How does a small helical protein grip a surface that mixes exposed backbone, hydroxyl groups, an aromatic ring and both kinds of charge? Polar groups that give up water need new partners, and nonpolar ones need a close fit. The surface here spans helices and strands of a helix-turn-helix transcriptional regulator from Halapricum desulfuricans.

Target: MPQSFQEVAAAEPDPDQALAIVFGLNGSERTAYAALCESDEPMSVQELADELDCALTTAYRIVDTLEAHRLVESKIIRDSTCQRSVYEAADPAVVAERMEAQVDQAYTDCRNAVETFATDPVADCGLFESGDRK

Starting binder, a 92-residue minibinder: GEREKQLAVAMNRMQELLDMVEEAIENGTLGEEYDPEDLVDAGSFLVPKLLRLAKDEEIVRKIKSQAKKFASLMEKKFSSEKLEKFKNRFVN

All structures and binding changes here are computed by a model, not measured. Each candidate mutates the reference, the best binder so far, and is compared with it.

## Candidate 1

The binder's Asp38 hydrogen-bonds to the backbone of target Leu56 and Thr57, Asp41 rests on Thr57, and Ala42 meets Thr57 and Tyr60. Is Asp38Leu + Asp41Glu + Ala42Ile positive, negative or neutral for affinity?

Negative, the model predicts, and it cannot place the binder reliably. Leucine cannot accept Asp38's hydrogen bonds, a plausible cause, though the mutations are not separated.

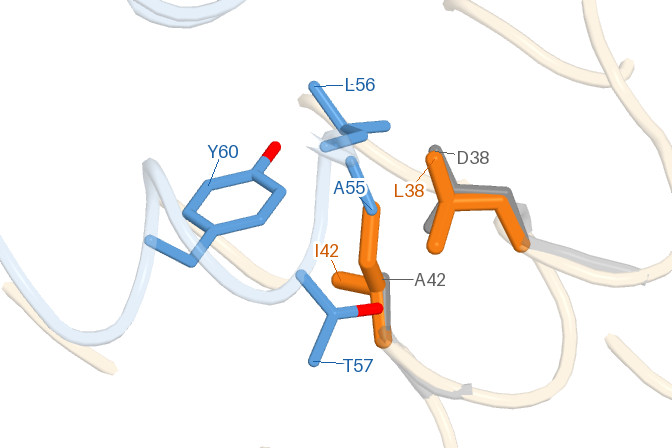
Asp38Leu and Ala42Ile overlaid on the reference pose near target Leu56, Thr57 and Tyr60, with old side chains gray, new ones orange and target residues blue. The close-ups each come from a single predicted structure, whose polar contacts are dashed; some don't hold up in repeat predictions, and the text doesn't count them.

## Candidate 2

Binder Met20 grazes target Leu56 and Tyr60, while Ala42 sits against Tyr60. Does Met20Tyr + Ala42His destabilize the complex?

Yes, it is predicted to be less stable, with no dependable pose. Either new ring may crowd the space around Tyr60.

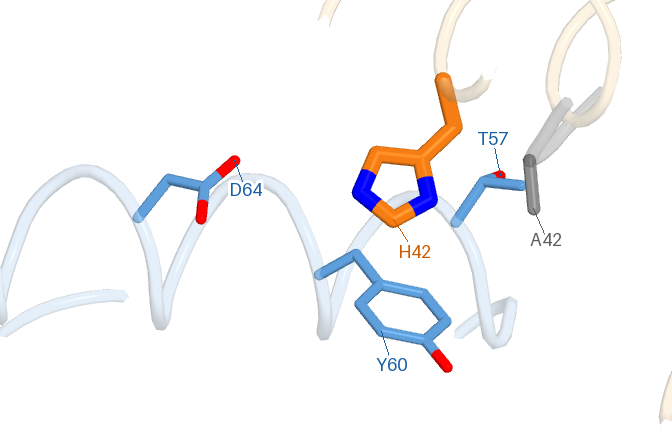
Ala42His beside target Thr57, Tyr60 and Asp64.

## Candidate 3

Binder Phe45 lies across target Tyr60, Arg61 and Asp64, while Met20 and Asp38 border Leu56. Should Met20Glu + Asp38Tyr + Phe45Val bind less well than the reference?

Yes, weaker binding is expected, and the pose is uncertain. Losing either the carboxylate at 38 or the broad ring at 45 could account for it.

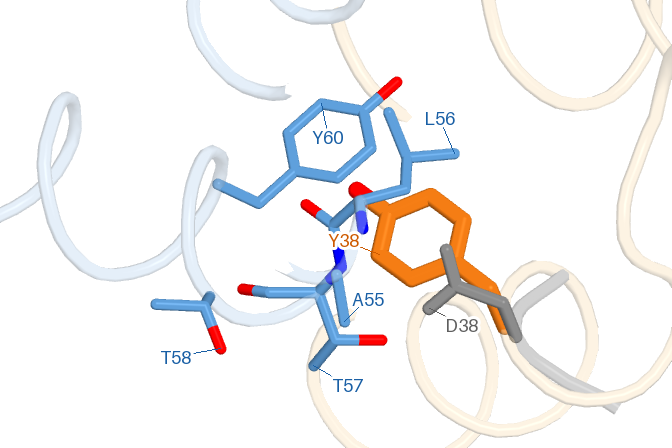
Asp38Tyr overlaid on the reference pose near target Ala55, Leu56 and Thr57.

## Candidate 4

Binder Asp19 brushes target Gln83, Asp41 lies on Thr57, and Phe45 covers Tyr60, Arg61 and Asp64. What is the call on Asp19Gln + Asp41Asn + Phe45Leu: keep, cut or indifferent?

Indifferent: predicted binding is about level, so the reference stays. Leu45 now rests on target Thr57, which Asn41 only skims, and Gln19 grazes Cys82 and Gln83. Binder Arg13 loses its salt bridge to Glu67, and Asp38 some bonding to Thr57. Leucine may be hydrophobic and large enough to stand in for the ring.

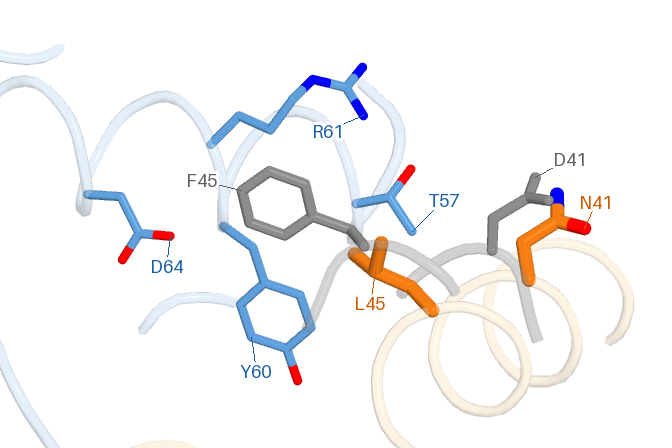
Phe45Leu and Asp41Asn near target Thr57, Tyr60, Arg61 and Asp64.

## Candidate 5

Binder Glu16 hydrogen-bonds to the backbone of target Ser85, and Asp19 lightly contacts Gln83. Does Glu16Asn + Asp19Ser make a better binder?

No, a worse one by prediction, without a trustworthy pose. Asparagine may be too short to reach the strand.

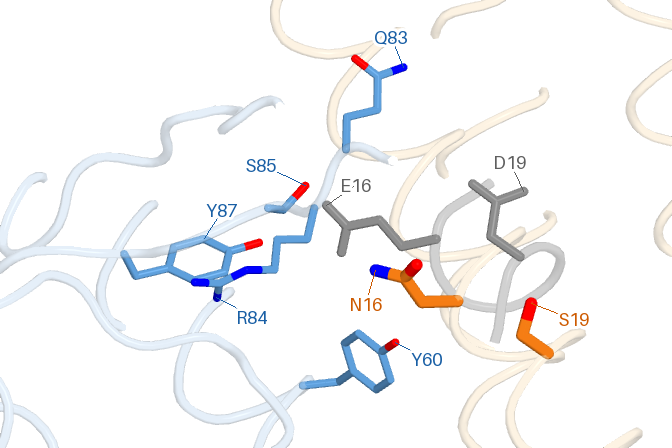
Glu16Asn and Asp19Ser near target Gln83, Arg84 and Ser85.

## Candidate 6

Binder Arg13 lies on target Tyr60, forms salt bridges with Asp64 and Glu67, and hydrogen-bonds to Tyr87. Binder Leu17 grazes Tyr60. How does Arg13Lys + Leu17Gln rate for affinity: positive, negative or neutral?

Negative, according to the model, which finds no convincing pose. Keeping the charge at 13 is not enough here: lysine may miss the bond to Tyr87, or polar Gln17 may disturb nearby packing.

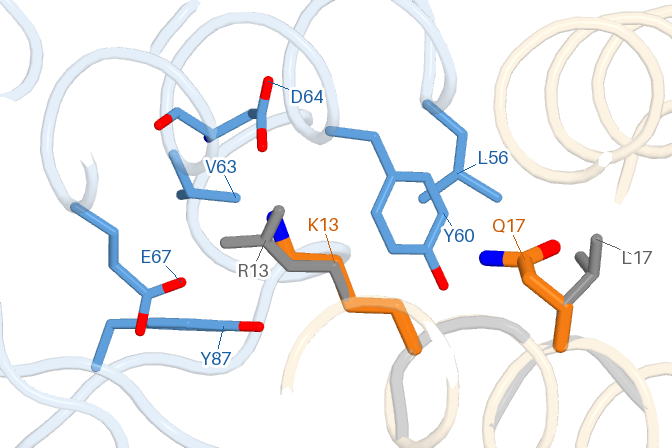
Arg13Lys and Leu17Gln overlaid on the reference pose near target Tyr60, Asp64, Glu67 and Tyr87.

## Candidate 7

Binder Asp38 nestles against target Ala55 and Leu56, bonding to the backbone of Leu56 and Thr57. Does Asp38Thr make the association less stable?

Yes, computed stability falls, and the pose is unresolved. This mutation stands alone, so position 38 itself matters. Backbone NH groups are exposed at the start of a helix, and a carboxylate probably caps these better than a neutral hydroxyl does.

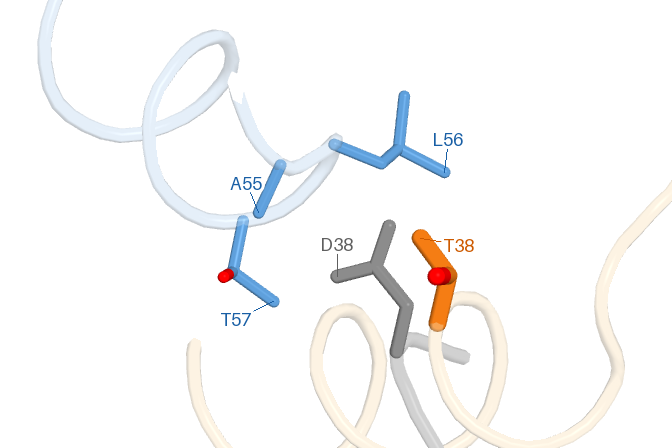
Asp38Thr beside target Ala55, Leu56 and Thr57.

## Candidate 8

Binder Glu16 bonds to target Ser85, while Asp41 and Ala42 both meet Thr57. Would one expect weaker binding from Glu16Gln + Asp41Gly + Ala42Gly?

Yes, the prediction is weaker, with no reliable placement. Adjacent glycines could loosen the binder's second helix, and the lost charge at 16 may also count.

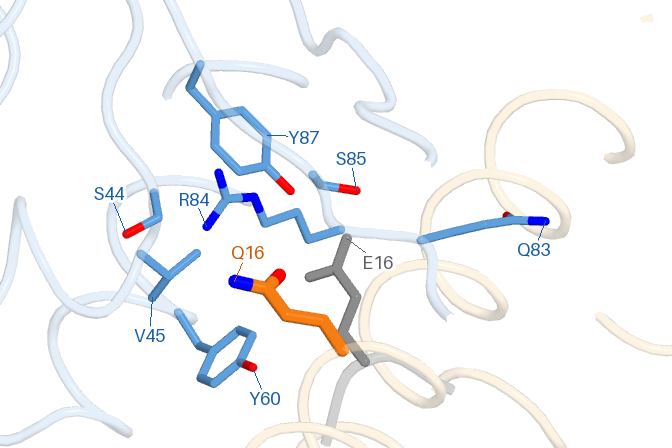
Glu16Gln near target Arg84, Ser85 and Tyr87.

## Candidate 9

Binder Ala42 touches target Tyr60 and bonds through its backbone to Thr57. Binder Gly43 and Arg89 make no lasting target contact. Keep, cut or indifferent on Ala42Ser + Gly43Ala + Arg89Glu?

Keep: predicted binding improves, and this becomes the reference. Ser42 retains alanine's contacts and adds hydrogen bonds to Thr57's backbone and side chain. Ala43 and Glu89 stay clear of the target. The small hydroxyl is an appealing explanation, but Ala43 may also steady the helix, and no mutation can be credited alone.

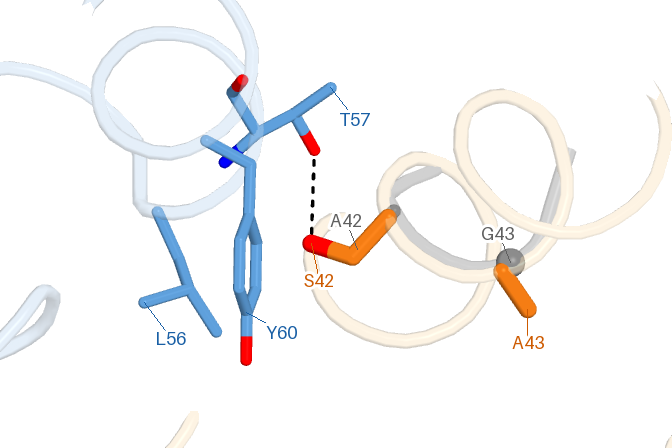
Ala42Ser and Gly43Ala near target Leu56, Thr57 and Tyr60.

## Candidate 10

Binder Val9 skims target Glu67 and Ser74, Leu17 skims Leu56 and Tyr60, and Asp38 bonds to Leu56 and Thr57. Is the binder better for Val9Ser + Leu17Tyr + Asp38His?

No, it is predicted to be much worse, and its pose is uncertain. Losing the aspartate cap again fits, though the other mutations may contribute.

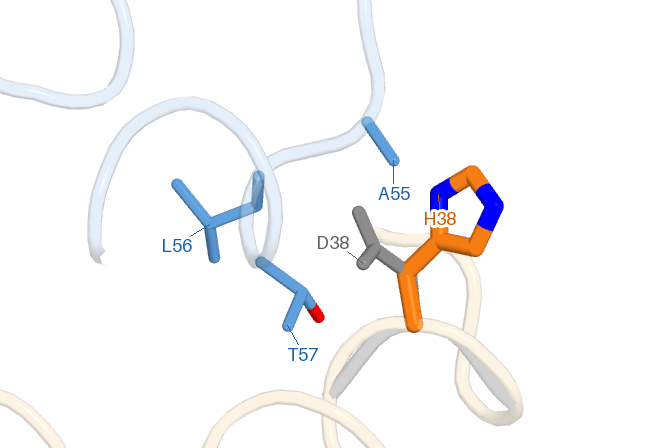
Asp38His overlaid on the reference pose near target Ala55, Leu56 and Thr57.

## Candidate 11

Binder Phe45 spreads over target Tyr60, Arg61 and Asp64. Is Phe45Lys positive, negative or neutral for affinity?

Strongly negative in the model, with no credible pose. Although Asp64 offers an opposite charge, the patch seems to need hydrophobic bulk, and Arg61 may repel lysine.

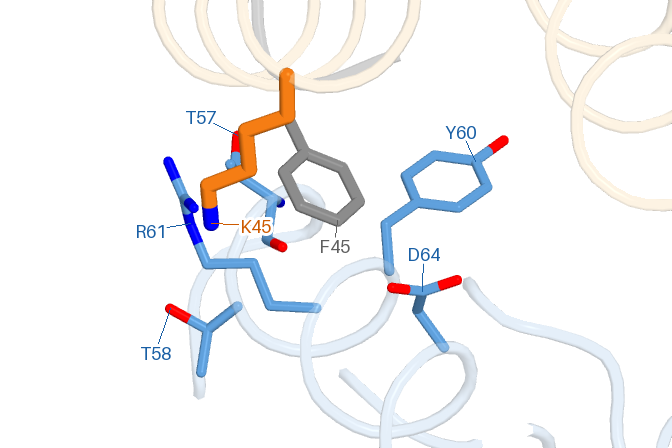
Phe45Lys overlaid on the reference pose near target Tyr60, Arg61 and Asp64.

## Candidate 12

Binder Tyr34, in a loop, leans on target Gln46, and Phe45 on Tyr60, Arg61 and Asp64. Does Tyr34Ser + Phe45Val destabilize the association?

Yes, sharply, by prediction, and no pose is secure. Valine may be too short to cover the patch, but the effect of Ser34 cannot be separated.

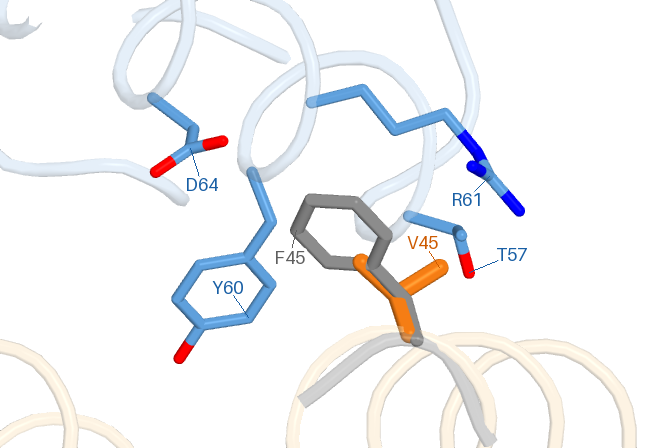
Phe45Val overlaid on the reference pose near target Tyr60, Arg61 and Asp64.

## Candidate 13

Binder Gln6 has no persistent target contact, and Tyr34 rests on target Gln46. Should Gln6Leu + Tyr34Val bind less well than the reference?

No, better binding is expected, and both mutations carry forward. Leu6 lies against target Glu67, while Val34 loses touch with the target. Binder Val9 now packs on Ser74, Lys75 and Ile76, although Arg13 loses its salt bridge to Asp64 and Lys49 its packing there. The first helix may sit more snugly on the strand, through either mutation.

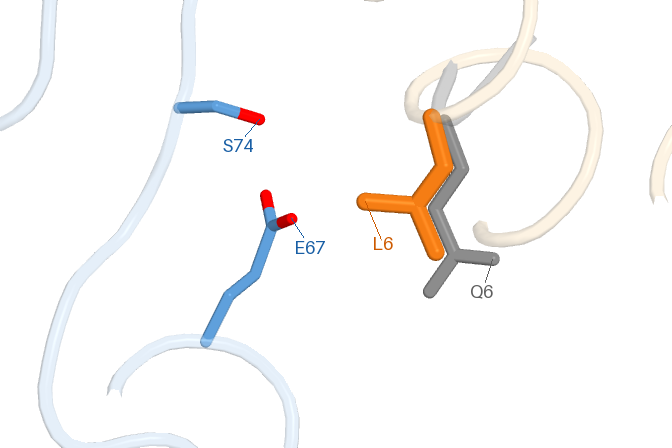
Gln6Leu near target Glu67 and Ser74, with the earlier binder overlaid on the new pose.

## Candidate 14

Binder Met20 now packs against target Leu56. Is Met20Leu one to keep, one to cut, or a matter of indifference?

Cut: modelled binding worsens. Leu20 only grazes target Gln46 and Leu56, suggesting that methionine's longer reach helps in this reference.

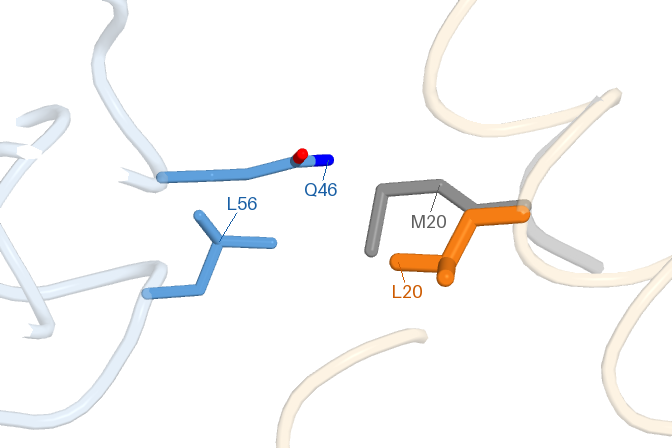
Met20Leu beside target Gln46 and Leu56.

## Candidate 15

Binder Arg13 now rests on target Tyr60 and Ser85, without its original salt bridges. Does Arg13Asp make this a better binder?

Yes, a far better one by prediction, and it becomes the reference. Asp13 stays against Tyr60 and hydrogen-bonds to target Tyr87. Binder Ser42 regains its bond to Thr57's backbone, and Lys49 its packing on Asp64. With arginine's charge no longer paired, a short acceptor for the tyrosine hydroxyl probably fits better. Whether it would suit the starting design is untested.

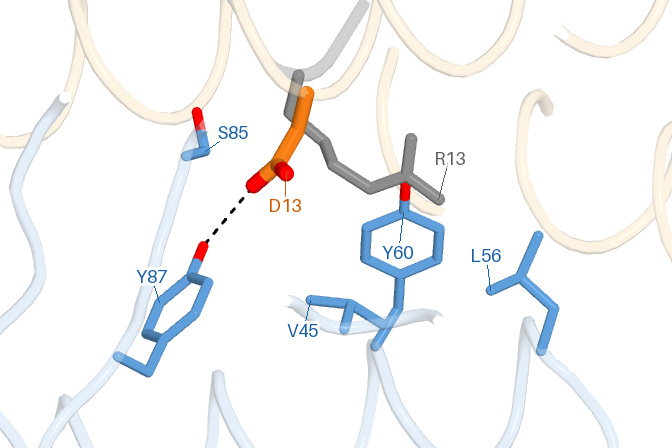
Arg13Asp near target Tyr60, Ser85 and Tyr87.

## Candidate 16

With Asp13 in place, binder Met20 still packs on target Leu56. How does Met20Leu rate now: positive, negative or neutral?

Neutral, the model suggests, so Met20 stays. Leu20 again merely brushes target Gln46 and Leu56, so the contacts do not explain the different outcome. Perhaps the improved interface tolerates a small loss.

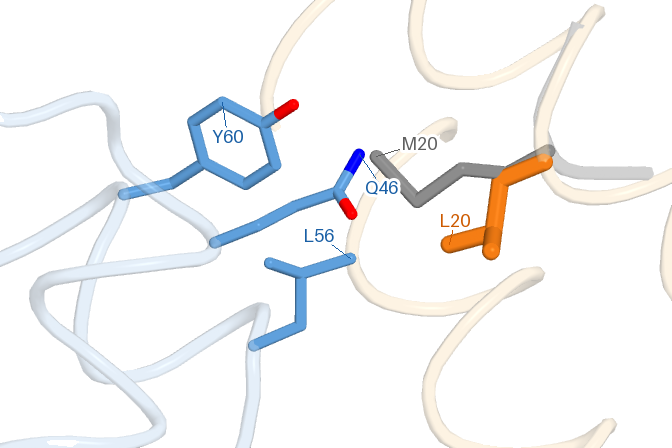
Met20Leu near target Gln46, Leu56 and Tyr60.

## What the target wants

The best design is candidate 15, carrying Gln6Leu + Arg13Asp + Tyr34Val + Ala42Ser + Gly43Ala + Arg89Glu. Its interface is confidently modelled, and it is predicted to bind far better than the start.

Final binder: GEREKLLAVAMNDMQELLDMVEEAIENGTLGEEVDPEDLVDSASFLVPKLLRLAKDEEIVRKIKSQAKKFASLMEKKFSSEKLEKFKNEFVN

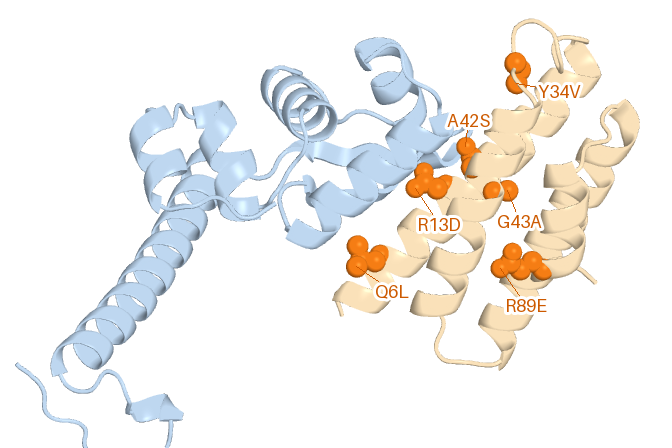
The final complex, with the target pale blue, the binder pale orange and side chains that differ from the start as orange spheres.

On the binder's second helix, the predictions favor aspartate at 38 to cap target Leu56 and Thr57, a small residue such as serine at 42, and a large hydrophobe at 45 over Tyr60. Phenylalanine serves there, and leucine is tolerated in one combination. Binder Leu46 also contacts Tyr60, and Lys49 pairs with target Asp64 and Glu67.

On the first helix, they favor aspartate at 13, bonded to target Tyr87, and retaining Glu16 against the backbone of Ser85. Binder Asn12, never varied, bonds to target Gln83 and Ser85. Nonpolar Leu6, Val9 and Met20 pack on target Glu67, the Ser74 strand and Leu56, respectively.

The predictions argue against replacing Asp38 or putting lysine at 45. Less firmly, since these mutations come only in combinations, they discourage valine at 45, bulk or glycine at 42, and amides at 16.